Side-chain replacements in a nanobody against a bacterial ABM domain-containing protein

The target was a bacterial ABM domain-containing protein: MFARFYKFYITSEYFDDLLKFFDEKAKPLIESVDGHLGIHSVRTSETECIMVSFYTNKDAAEAASEKAAVIFVEMGKWMSAPPEVMGEGEVLRSLNLGH

The starting nanobody was: QVQLVESGGGLVQAGGSLRLSCAASGRTFSIVSVGWFRQAQGKEREFVATIILIGDNTYYTNSVKGRFTISRDDATNTVYLQMNSLKPEDTAIYYCAAKVDIRKGLFISLNADNYWGQGTQVTVSS

All structures and binding outcomes here were predicted by computer, and none was measured.

The first candidate combined Y59I in CDR2 with G105D in CDR3 (numbered sequentially along the chain) and was predicted to bind better. Tyr59 had rested on the target's Ala81 and Pro82, while isoleucine also reached Gly76 and Met79. Asp105 met target Val85, where glycine had held no steady contact. The pose shifted too, bringing binder Phe47 against target Ser80 and Ala81, and binder Ile52 against target Val73 in place of Ile54. Neither replacement could be credited alone, and both entered the incumbent, the best design so far.

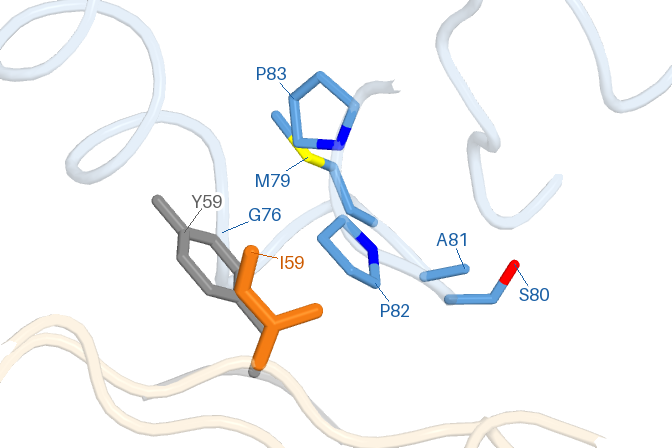
Y59I beside target Gly76 and Met79 through Pro83, with the old binder laid onto the new pose, the old side chain gray, the new one orange and target residues blue. Here and below, any dashes link polar atoms that lie close in one sampled model; the discussion ignores those that don't recur across predictions.

I52T, in CDR2, was expected to hurt and was dropped. Threonine still touched Val73 on the target's helix, but binder Phe47 lost target Ser80. A smaller, more polar side chain probably covered the hydrophobic valine less well.

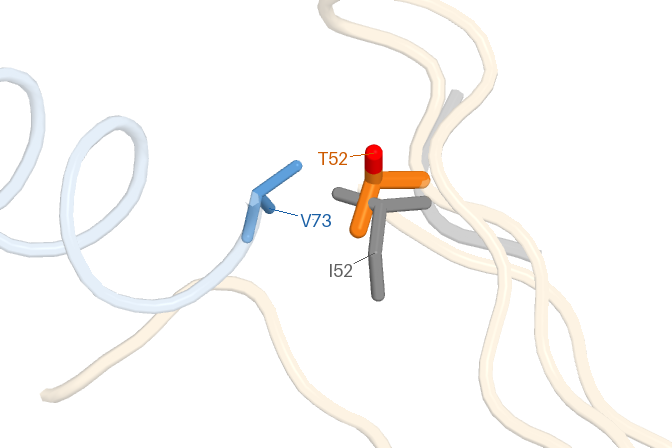
I52T beside target Val73.

I102N, in CDR3, was predicted to bind better and joined the incumbent. Ile102 had leaned on target Glu66, whereas asparagine had no lasting partner, and binder Lys104 gained contacts with target Val85 and Glu88. Removing a greasy group from beside a charged one may have let the loop settle more favorably.

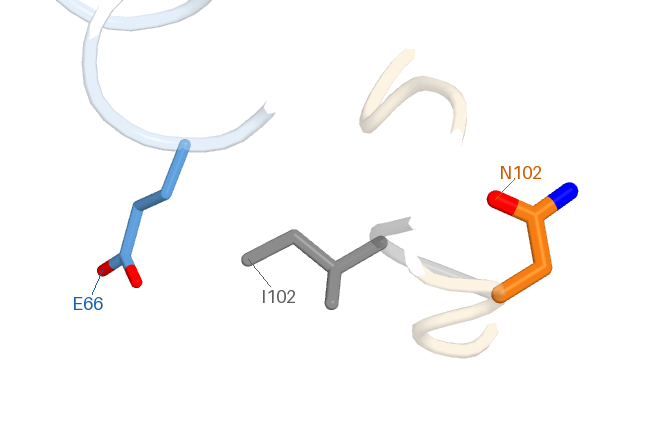
I102N beside target Glu66.

Pairing the reversion I59Y with F107R in CDR3 gave a candidate predicted to bind far worse, so the incumbent stayed. No reliable pose emerged. Ile59 had covered the target's Gly76, Met79, Ala81 and Pro82, and Phe107 its Phe72, Val73, Pro82 and Pro83. Putting charged arginine on that nonpolar patch was a plausible cause, although the two replacements were not separated.

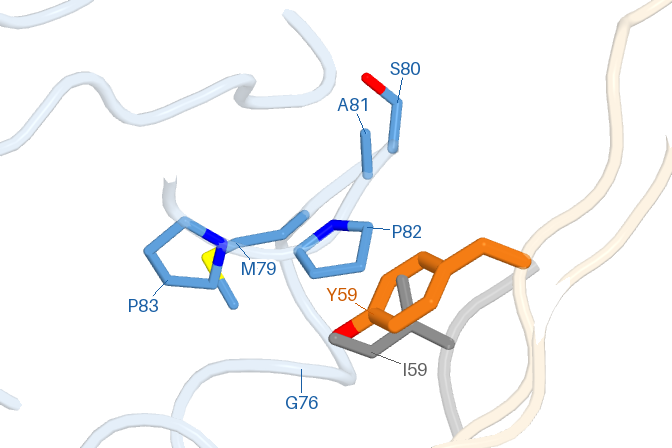
I59Y beside target Gly76 and Met79 through Pro83.

N111E, in CDR3, was expected to hurt and was not kept. Asn111 had hydrogen-bonded to Glu84 on a target strand, which glutamate only grazed. The replacement removed a hydrogen-bond donor and probably added repulsion between two negative charges.

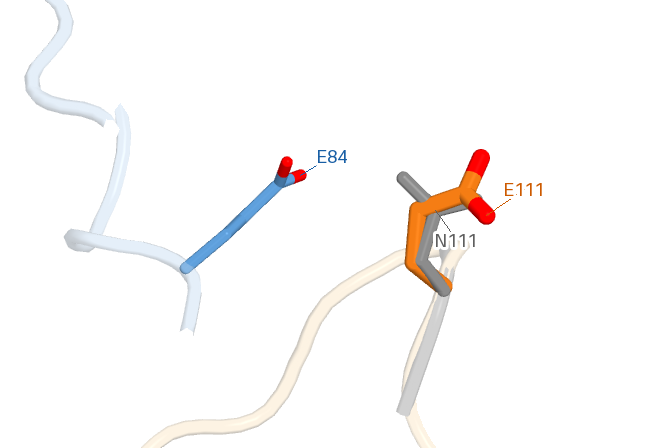
N111E beside target Glu84.

With T50I in CDR2, the nanobody was predicted to bind far worse, and threonine stayed. Thr50 had only brushed target Pro82, while isoleucine sat against it. The contacts did not explain so large a loss, though extra bulk or the missing hydroxyl might have mattered.

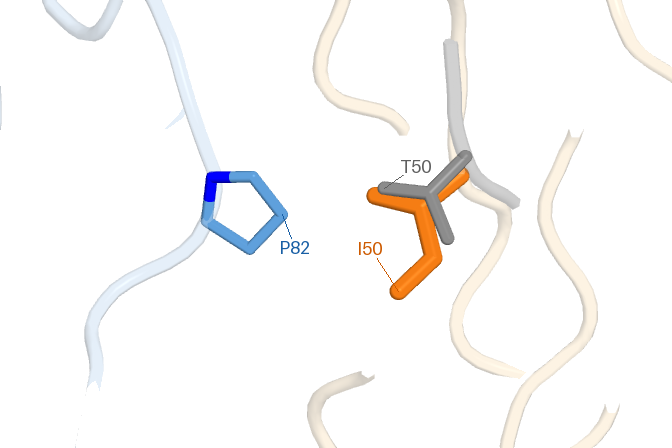
T50I beside target Pro82.

F107W and I108Y, neighbors in CDR3, were together expected to hurt greatly and were discarded. Phe107 had occupied the target's nonpolar patch and Ile108 had just skimmed target Pro82, but this candidate could not be placed with confidence. Two enlarged side chains may have overfilled the space, with neither identifiable as the cause.

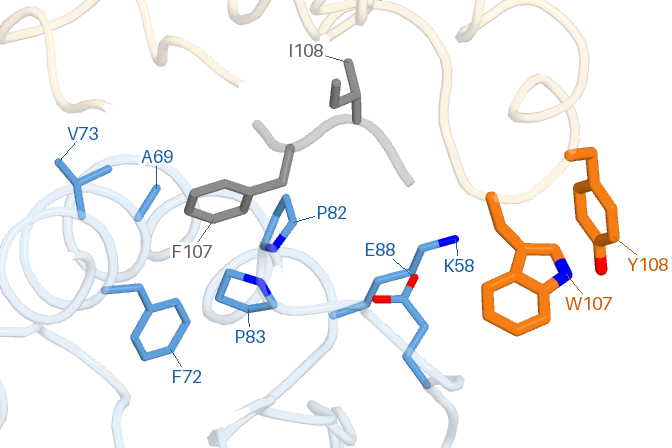
F107W and I108Y laid onto the earlier design's pose, near target Ala69, Phe72, Val73, Pro82 and Pro83.

T50E was predicted to bind far worse and was set aside. Glutamate pressed against target Pro82, and binder Arg103 lost target Glu62, although binder Lys104 gained a salt bridge to target Glu88. Since both a hydrophobic and an acidic replacement fared badly, position 50 seemed to need threonine's small size or its hydroxyl.

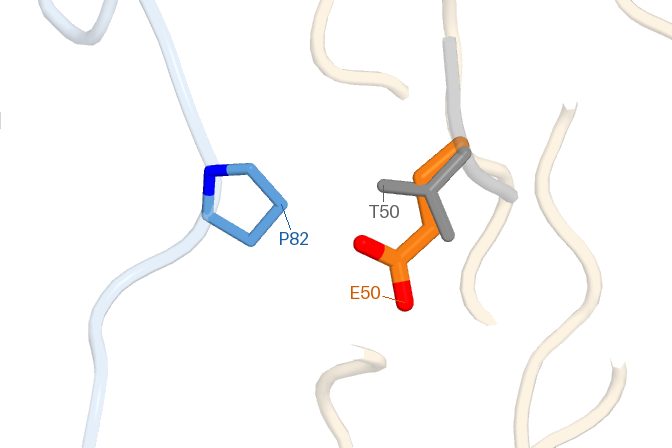
T50E beside target Pro82.

R103Y, in CDR3, was expected to hurt, leaving the incumbent unchanged. The backbone hydrogen bond to target Ser65 survived, but the contact with target Glu62 disappeared. Binder Lys104 also left target Val85 while forming a salt bridge to Glu88. A flexible, positive arginine probably suited the acidic Glu62 better than a neutral ring did.

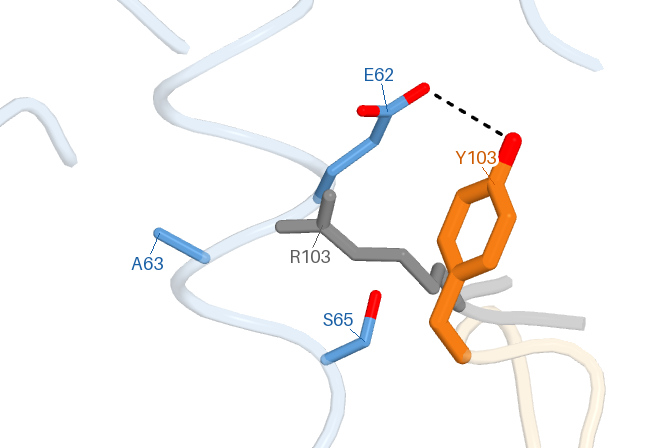
R103Y beside target Glu62, Ala63 and Ser65.

The candidate carrying K104Y was predicted to bind worse and was dropped. Lys104 had made a backbone hydrogen bond with target Arg4 and lain against Val85 and Glu88, all on the target's strands. Tyrosine touched Arg4 and Glu88 but lost the hydrogen bond and Val85. Giving up a positive charge near Glu88 may have added to the cost.

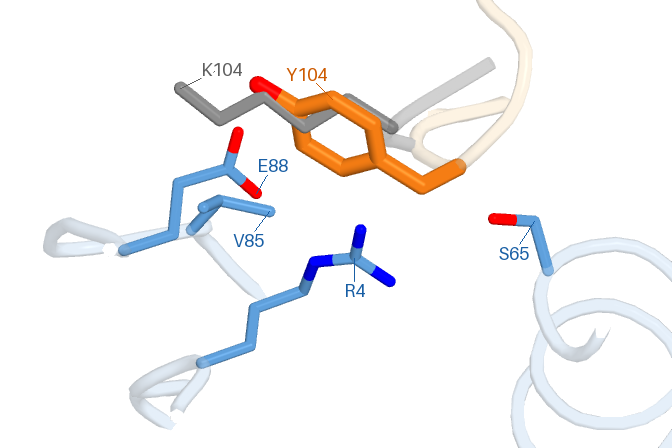
K104Y beside target Arg4, Ser65, Val85 and Glu88.

N57I in CDR2 with R103N in CDR3 was expected to hurt, and neither was retained. Ile57 touched target Val73 as asparagine had, while the short Asn103 hardly reached target Glu62 and Ser65 and lacked the backbone hydrogen bond. The binder's Ile59, Lys104 and Phe107 also lost the target's Gly76, Val85 and Pro82, respectively. That suggested a general loosening, which could not be assigned to either replacement.

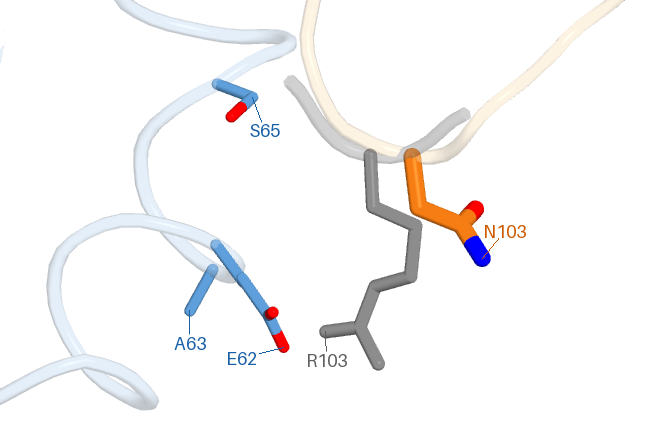
R103N beside target Glu62, Ala63 and Ser65.

D105V plus I108L, both in CDR3, was predicted to bind worse, so the incumbent stood. Position 105 still met target Val85, and position 108 still only grazed target Pro82. However, binder Arg103 lost target Glu62 and binder Lys104 lost target Val85, so the pair may have disturbed the loop's shape.

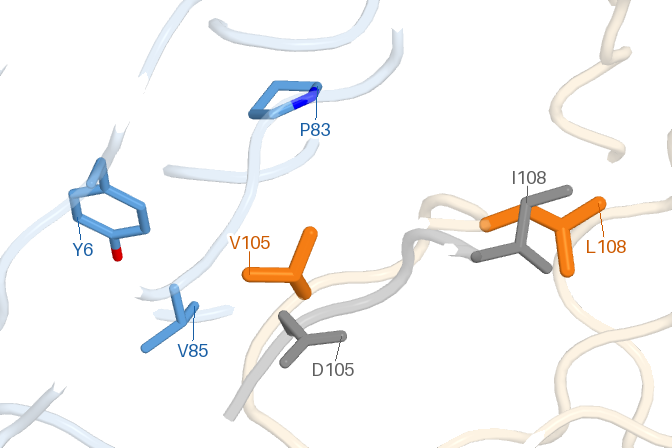
D105V and I108L near target Tyr6, Pro83 and Val85.

F107D was expected to hurt severely and was rejected. The candidate had no dependable pose. A short, charged aspartate probably could not replace the ring's coverage of target Phe72, Val73, Pro82 and Pro83, and burying a carboxylate is costly. As a single replacement, it tied a large predicted loss directly to position 107.

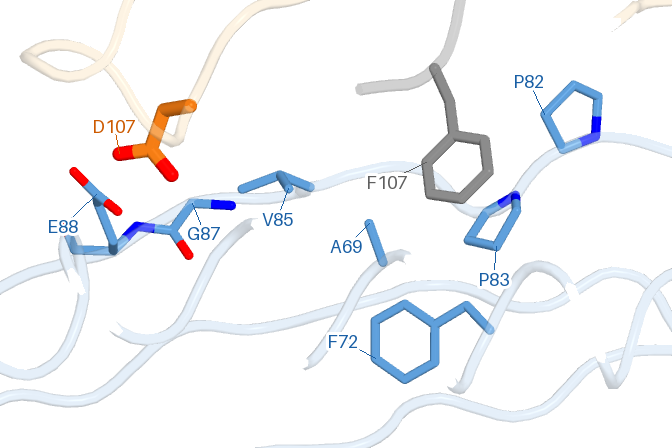
F107D laid onto the earlier design's pose, near target Ala69, Phe72, Pro82, Pro83 and Val85.

F107Y was predicted to bind worse, and phenylalanine remained. Tyrosine held target Phe72 and Pro83 but lost Val73 and Pro82, and binder Ser109 came away from target Glu84. The ring apparently preserved part of the fit, while even an added hydroxyl seemed too bulky or too polar for this patch.

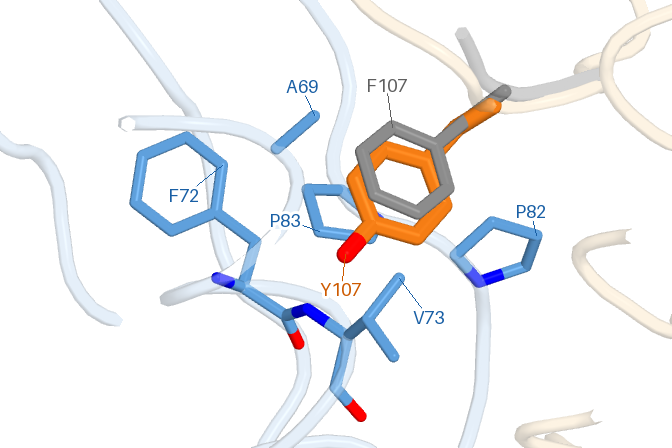
F107Y beside target Ala69, Phe72, Val73, Pro82 and Pro83.

I52L and G55K, both in CDR2, were together expected to help and entered the incumbent. Leu52 kept target Val73 and added Ala69. Where Gly55 had lacked a steady partner, lysine lay against target Val70 and formed a salt bridge to Glu74. Binder Thr50 also settled onto target Pro82, and binder Leu106 onto target Ser65 and Glu66. Wider coverage of the helix and charge pairing were both plausible contributors, but neither replacement was tried alone.

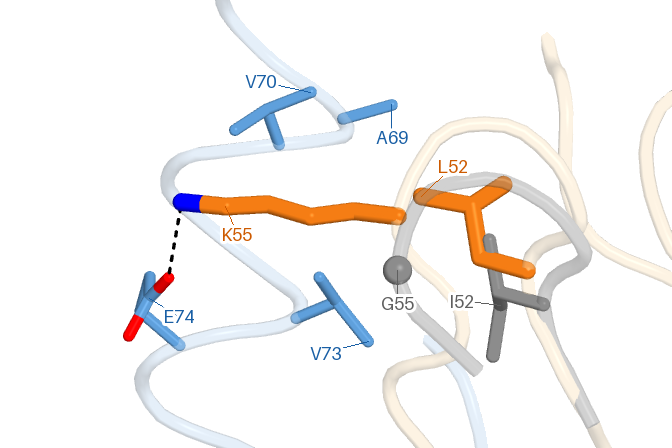
I52L and G55K beside target Ala69, Val70, Val73 and Glu74.

L106Y, in CDR3, was predicted to bind better and was kept. Tyrosine touched the same target residues as leucine, Ser65, Glu66 and Ala69, so no new partner explained the gain. Its broad ring and hydroxyl may have better matched this partly polar stretch of helix.

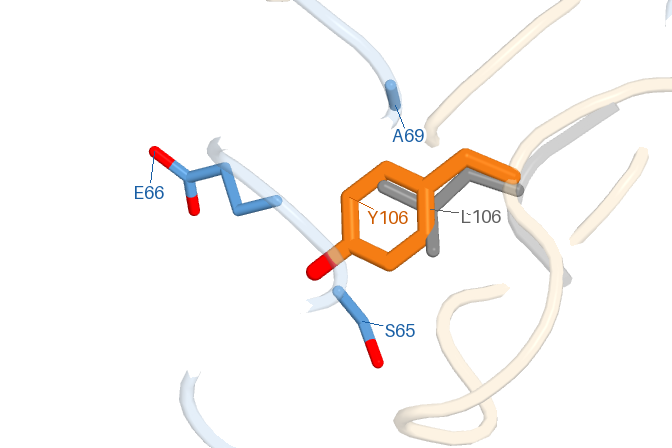
L106Y beside target Ser65, Glu66 and Ala69.

That candidate was the best overall, carrying I52L, G55K, Y59I, I102N, G105D and L106Y, and it was predicted to bind far better than the starting nanobody. Its sequence was: QVQLVESGGGLVQAGGSLRLSCAASGRTFSIVSVGWFRQAQGKEREFVATILLIKDNTIYTNSVKGRFTISRDDATNTVYLQMNSLKPEDTAIYYCAAKVDNRKDYFISLNADNYWGQGTQVTVSS

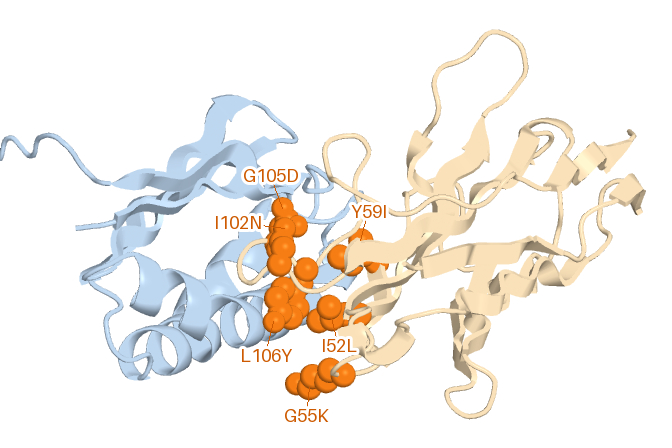
The whole final complex, with the target pale blue, the binder pale orange and side chains that differ from the start as orange spheres.

The predictions favored a binder that covered the target's nonpolar surface at Ala69, Phe72, Val73, Pro82 and Pro83 with closely fitted hydrophobic side chains. In the confidently modelled final interface, binder Phe107 touched all of these, and every candidate that replaced it had fared worse. The binder's Leu52, Ile59 and framework Phe47 extended that coverage, with the small Thr50 beside target Pro82.

Around this center, the predictions favored polar or charged binder residues: Arg103 by target Glu62, Lys104 by target Glu88, Asn111 bonding to target Glu84, Tyr106 along the helix, and asparagine over isoleucine at 102. Lys55 and Asp105, like Leu52 and Ile59, were supported only as members of pairs, and in the final model Lys55 retained target Val70 without the salt bridge. The changes to avoid were charge or extra bulk at binder position 107, larger side chains at 50, threonine at 52, an acid at 111, and loss of the basic residues at 103 and 104.